# Reading a nanobody interface with a YlbF family regulator

The target is a YlbF family regulator from an unclassified Spirochaetota, possibly one domain of it: MEKYEFIVEKARELARMIENNEITVRYRESVEKMKHDAVAQRLLAELVRIGGELNNISGTDAEMTTGKAELEMLKNEFDNNIIVKDHILAQKEYLDMIKMVQERIKNPEM

The starting binder is a nanobody of 113 residues: DVQLVESGGGLVQPGGSLRLSCAASESLSNIPLMAWYRQGPGEQRELVAVIASSGSTRYADSVKGRFTISRDNAKNMVYLLMSNLRPEDTAVYYCNRLLDRPWGQGTQVTVSS

The site is a largely helical surface where the target's nonpolar Leu44, Val48, Phe78 and Ile88 lie among polar residues such as Gln41, His87 and Gln91. The nanobody meets it with all three binding loops (CDR1, CDR2 and CDR3) and some framework. Numbering runs sequentially along each chain, without an antibody scheme. Every structure and every shift in binding described here is computed, not measured.

## The loops around the target's His87 and Phe78

Ser53, in the binder's CDR2, hydrogen bonds to the target's His87. What does Ser53His do?

Result: The candidate ranks far worse than the starting design and has no reliable pose. A ring probably cannot fit where the small serine makes its bond.

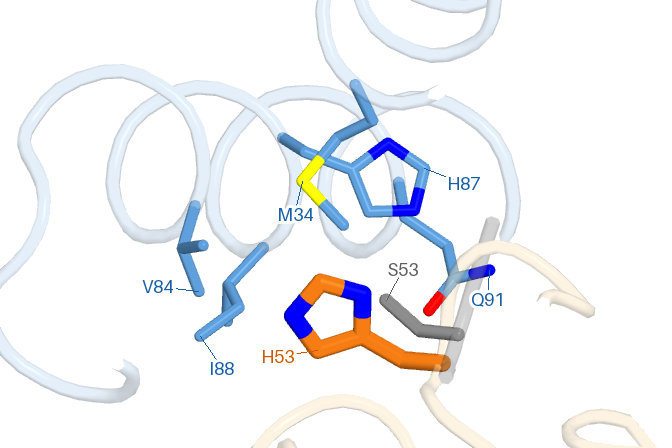
Ser53His is shown near the target's Met34, His87 and Gln91, with the old side chain gray, the new one orange and target residues blue. The close-ups each come from a single predicted structure, whose polar contacts are dashed; some don't hold up in repeat predictions, and the text doesn't count them.

The binder's Leu28, in CDR1, has no lasting contact with the target. How does Leu28Ile fare?

Result: The change is predicted to be neutral and is not kept. Isoleucine also stays clear of the target, which likely explains the indifference, although the binder's Ser54 picks up contact with the target's His87.

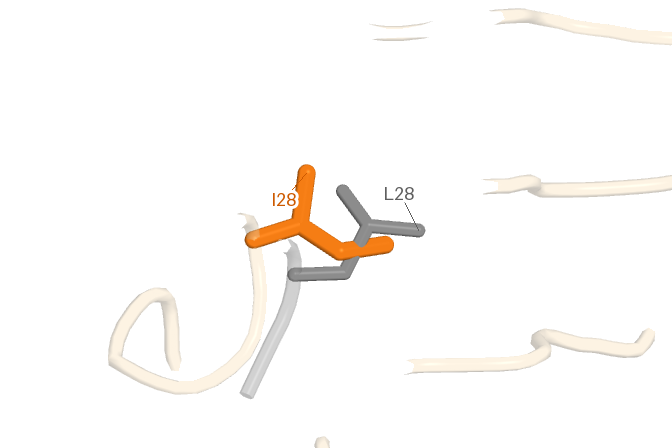
Leu28Ile is shown, with no target residue near enough to draw.

Pro32, in the binder's CDR1, rests against the target's Phe78, Asp79, Val84 and Ile88. What follows from Pro32Val?

Result: Computed binding goes down. Valine keeps the target's Phe78 and Ile88 but loses Asp79 and Val84. Elsewhere, the binder's Asn73 gains the target's Leu95, while its Leu99 loses the target's Glu72. Proline's ring may hold the loop in a shape that fits this patch.

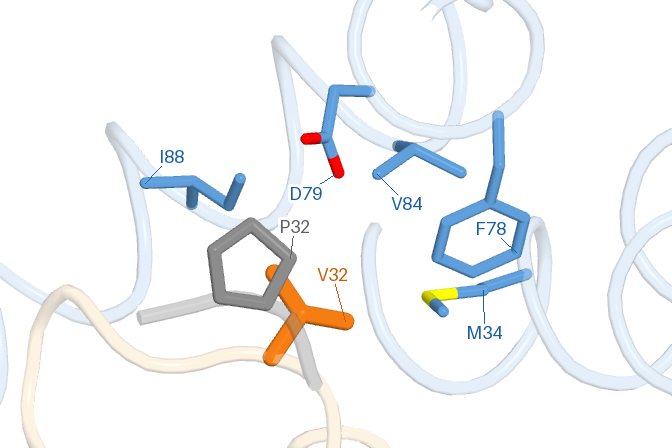
Pro32Val is shown with the target's Phe78, Asp79, Val84 and Ile88.

In CDR1, the binder's Ser29 touches the target's Gln91, Asn30 and Ile31 graze its Ile88, and Leu33 lies on its Phe78. What if Ser29Arg, Asn30Thr, Ile31Val and Leu33Pro come together?

Result: The combination is predicted to be strongly deleterious, with no dependable placement on the target. Proline could distort the loop, but the blame cannot be assigned to one change.

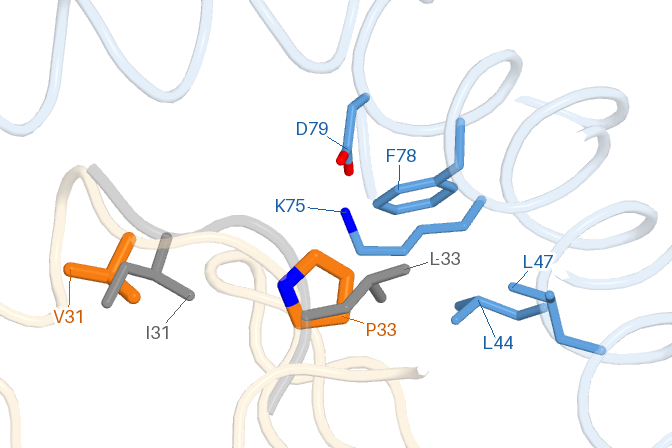
Leu33Pro and Ile31Val are laid onto the earlier pose, near the target's Leu44, Lys75 and Phe78.

The binder's Arg58 hydrogen bonds to the target's Gln41 and lies along Leu44, Ala45 and Val48, while its Tyr59 just brushes that Val48. Its Leu99 meets the target's Leu71, Glu72 and Lys75, and its Leu33 meets Phe78. How do Leu33Val, Arg58Leu, Tyr59Phe and Leu99Phe fare as a set?

Result: They rank far worse, and the pose is uncertain. Leucine cannot make arginine's side-chain hydrogen bonds, though that is only one possible cause.

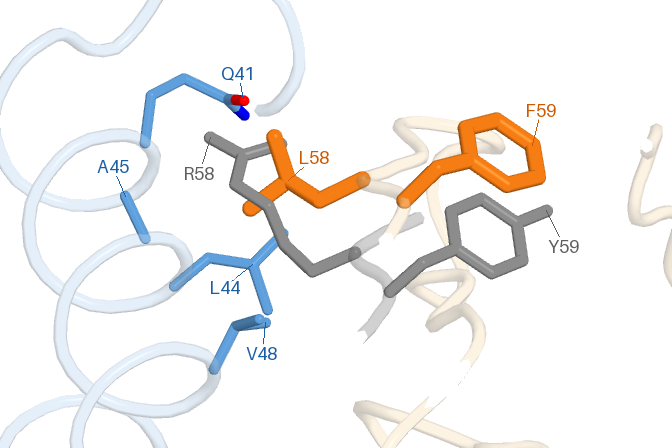
Arg58Leu and Tyr59Phe are shown with the target's Gln41, Leu44, Ala45 and Val48.

What does Leu33Val do alone, shortening the binder side chain that lies on the target's Phe78?

Result: This candidate is predicted to bind more weakly and has no trustworthy pose. Valine branches close to the backbone and probably lacks the reach to cover the aromatic ring.

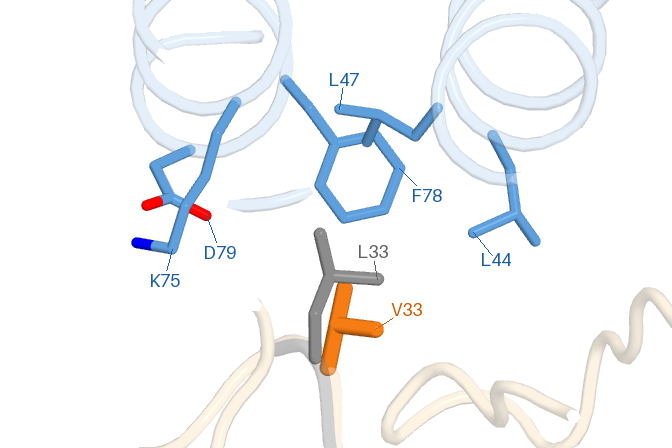
Leu33Val is shown near the target's Leu44, Leu47, Lys75 and Phe78.

Return to the binder's Ser53 and its hydrogen bond with the target's His87. What about Ser53Ile?

Result: Computed binding falls sharply, and no convincing pose emerges. Polar histidine and nonpolar isoleucine both fare badly here, suggesting that small size matters, perhaps along with the hydroxyl.

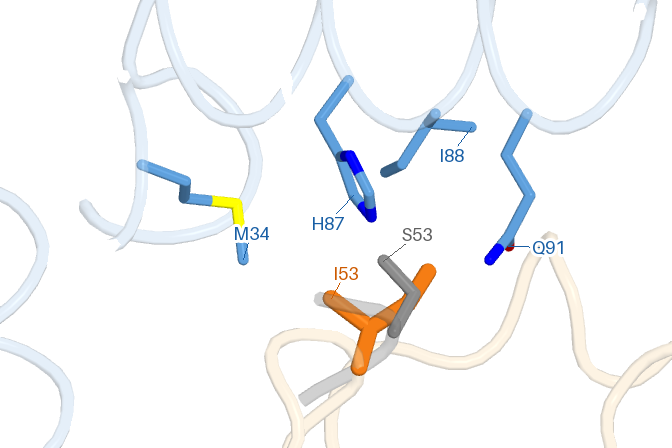
Ser53Ile is shown with the target's Met34, His87, Ile88 and Gln91.

## The CDR2 flank, CDR1 and CDR3

Tyr59, at the end of the binder's CDR2, only skims the target's Val48. What comes of Tyr59Val?

Result: The candidate ranks better and becomes the best design so far. Valine skims the same residue, so local contacts do not explain the gain. Elsewhere, the binder's Tyr37, Gln44 and Leu47 now meet the target's Ile57, Asn56 and Gly51, respectively, while its Pro32 loses the target's Val84. The smaller side chain may let the framework settle differently.

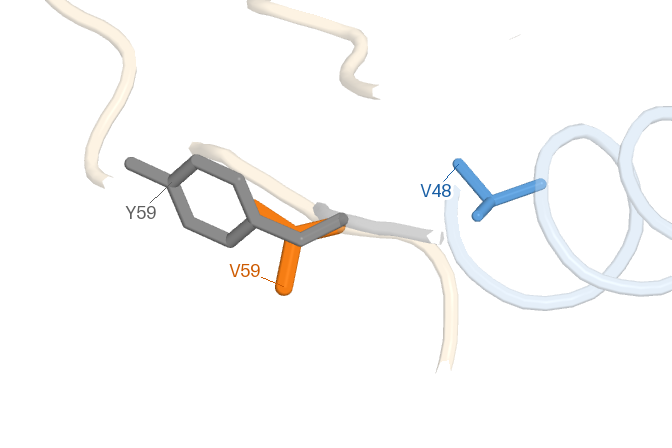
Tyr59Val is shown beside the target's Val48.

With Val59 in place, the binder's Ser29 makes a backbone hydrogen bond with the target's Gln91, Pro32 touches its Phe78 and Asp79, and Ser56 bonds to its Gln41. The binder's Arg101 has no regular partner. What do Ser29Gly, Pro32Ile, Ser56Pro and Arg101Lys do together?

Result: They are predicted to destabilize the complex greatly, leaving the pose unresolved. Adding glycine and exchanging prolines could reshape both loops, but no single cause is isolated.

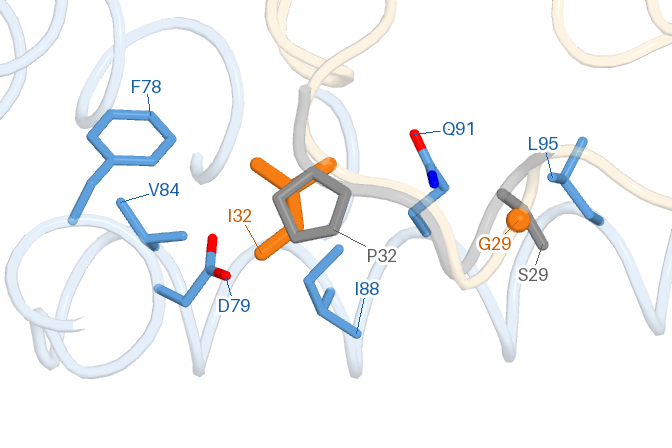
Pro32Ile and Ser29Gly are shown with the target's Phe78, Asp79, Ile88 and Gln91.

The binder's Ser29, Leu33 and Leu99 still sit on the target's Gln91, Phe78 and Leu71–Glu72–Lys75 patch, respectively, and its Arg101 remains free. How about Ser29Tyr, Leu33Met, Leu99Val and Arg101Ile?

Result: The set ranks far below the best design so far, without a credible pose. Tyrosine might crowd the target and valine might fall short of it, but these effects cannot be separated.

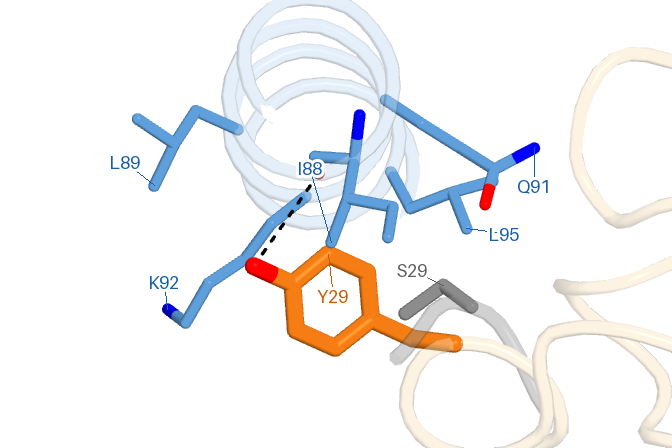
Ser29Tyr is shown near the target's Ile88, Gln91, Lys92 and Leu95.

Leu98, in the binder's CDR3, leans on the target's Leu47. What happens with its isomer, in Leu98Ile?

Result: The candidate is predicted to bind more tightly, and Ile98 joins Val59 in the best design so far. Isoleucine contacts the target's Lys75 instead, which the binder's Leu99 gives up. The binder's Leu47 gains contact with the target's Val48 and a backbone-to-backbone hydrogen bond with Gly51. The binder's Gln44 trades the target's Asn56 for a backbone hydrogen bond with Asn55, and its Tyr37 loses the target's Ile57. The different branching may help by reseating the framework.

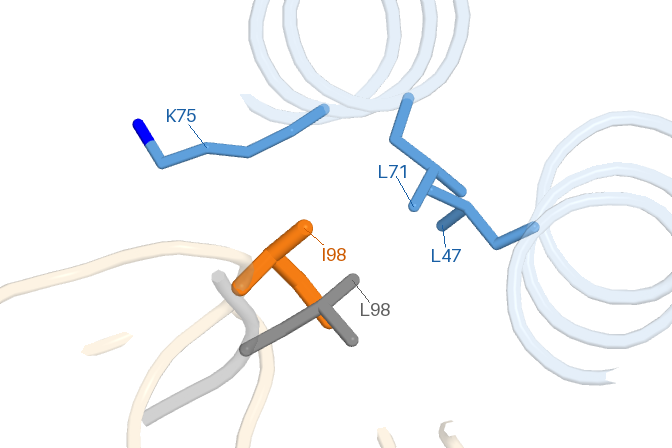
Leu98Ile is shown with the target's Leu47, Leu71 and Lys75.

## The CDR2 loop and its neighbours

Gly55, in the binder's CDR2, makes no consistent contact with the target. What does Gly55Gln do?

Result: Computed binding is about unchanged, and glycine stays. Glutamine finds no steady partner either, so in this pose it probably faces solvent.

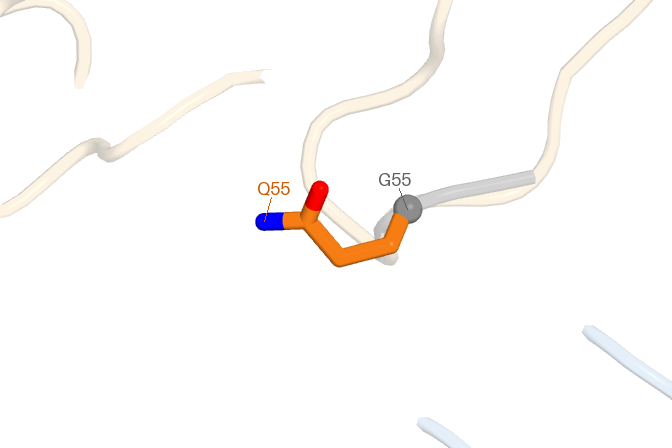
Gly55Gln is shown, with no target residue within drawing range.

The binder's Ala52 nestles against the target's Leu44 and Phe78. How does Ala52Leu fare?

Result: It is predicted to be strongly deleterious, and the binder cannot be placed with confidence. With the rest of the loop unchanged, there may be too little room for leucine.

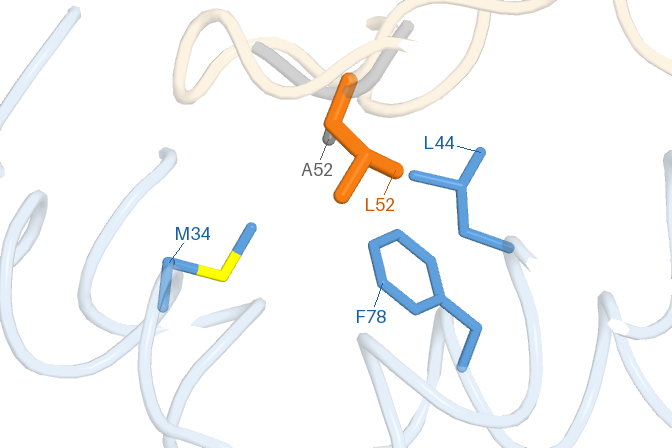
Ala52Leu is shown with the target's Met34, Leu44 and Phe78.

The binder's Ser56 hydrogen bonds to the target's Gln41. What is the effect of Ser56Ile?

Result: This candidate ranks far worse and lacks a reliable pose. Isoleucine cannot replace the hydroxyl's bond and, in this setting, presumably gains nothing to compensate.

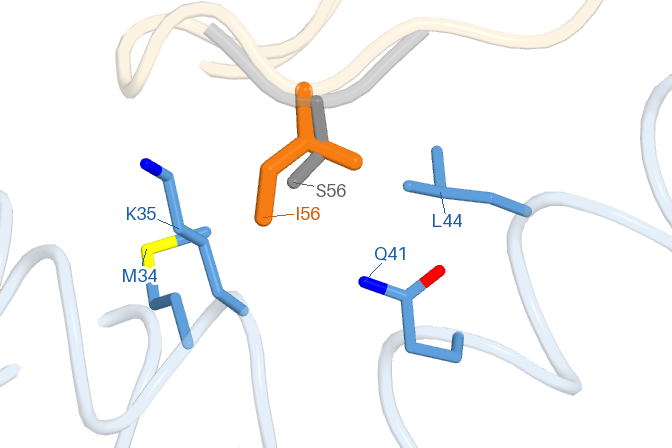
Ser56Ile is shown with the target's Met34, Lys35, Gln41 and Leu44.

The binder's Asn30 and Ile31 graze the target's Ile88. Its Ser54 touches the target's Met34 and His87, with a backbone hydrogen bond to the latter, and its Arg58 still spans the target's Gln41, Leu44, Ala45 and Val48. What follows from Asn30Arg, Ile31Arg, Ser54Arg and Arg58Glu?

Result: Computed binding drops steeply, with no settled pose. The bulky arginines or the charge reversal at position 58 could each be responsible.

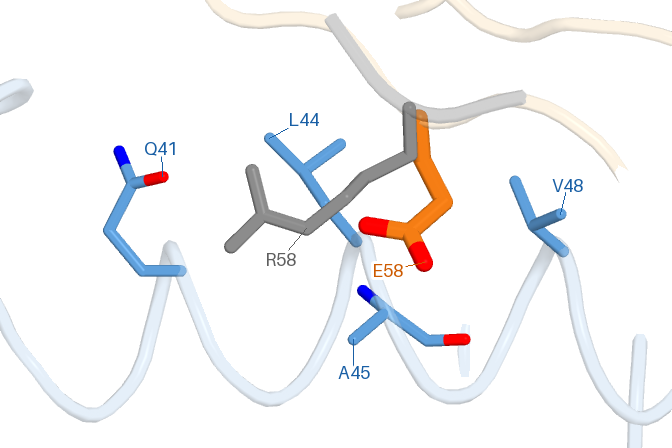
Arg58Glu is laid onto the earlier pose, beside the target's Gln41, Leu44, Ala45 and Val48.

Within CDR2, the binder's Ala52 touches the target's Leu44 and Phe78, Ser54 its Met34 and His87, and Ser56 its Gln41, while Gly55 has no partner. What do Ala52Leu, Ser54Glu, Gly55Gln and Ser56Ile do together?

Result: The combination is predicted to stabilize the complex, and all four changes are kept. The pose shifts. Leu52 now lies among the target's Met34, Phe78, His87 and Ile88, with a backbone hydrogen bond to Gln91. Ile56 covers the target's Met34 and His87, Gln55 touches its Val31 and hydrogen bonds to Lys35, and Glu54 only brushes its Tyr27 and Gln91.

CDR1 adjusts too. The binder's Ser29 loses its bond to the target's Gln91 but reaches Leu95, and Asn30 bonds to the target's Lys92. The binder's Leu33 gains the target's Lys75, while Pro32 leaves the target's Phe78 and Asp79.

Alone, two of these changes rank far worse and another is neutral, so the new pose probably makes room for side chains that the old one cannot accommodate. Ser54Glu is never tested alone, and the credit belongs to the set.

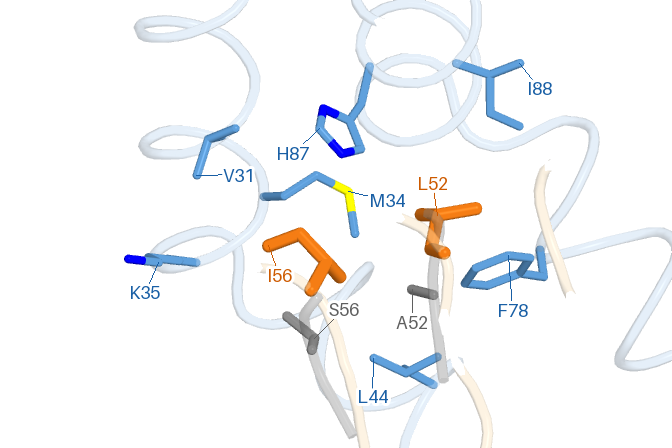
Ala52Leu and Ser56Ile are shown with the target's Val31, Met34, Lys35, Phe78, His87 and Ile88.

## What the target wants

The best design overall carries Ala52Leu, Ser54Glu, Gly55Gln, Ser56Ile, Tyr59Val and Leu98Ile. It ranks far better than the start, and its interface is predicted with confidence.

Its sequence is: DVQLVESGGGLVQPGGSLRLSCAASESLSNIPLMAWYRQGPGEQRELVAVILSEQITRVADSVKGRFTISRDNAKNMVYLLMSNLRPEDTAVYYCNRILDRPWGQGTQVTVSS

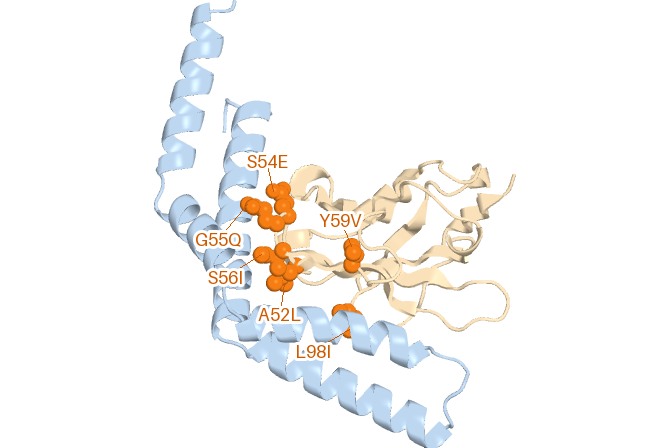
The whole final complex is shown with the target pale blue, the binder pale orange and the side chains that differ from the start as orange spheres.

The predictions favor nonpolar cover for the target's Met34, Phe78, His87 and Ile88, supplied by the binder's Leu52, Ile56, Leu33 and Pro32. Small, polar Ser53 keeps its hydrogen bond to the target's His87, while Gln55 and Asn30 offer amides to the target's Lys35 and Lys92.

Along the target's Leu44, Ala45 and Val48, the modelled interface relies on the binder's Leu47, Val50 and long Arg58 side chain. Aliphatic Ile98 and Leu99 cover the target's patch around Lys75, and valine is favored over tyrosine at binder position 59.

The predictions argue against enlarging the binder's Ser53, putting valine at 32 or 33, or introducing Leu52 or Ile56 alone. Those larger side chains are favored only when CDR2 changes as a unit.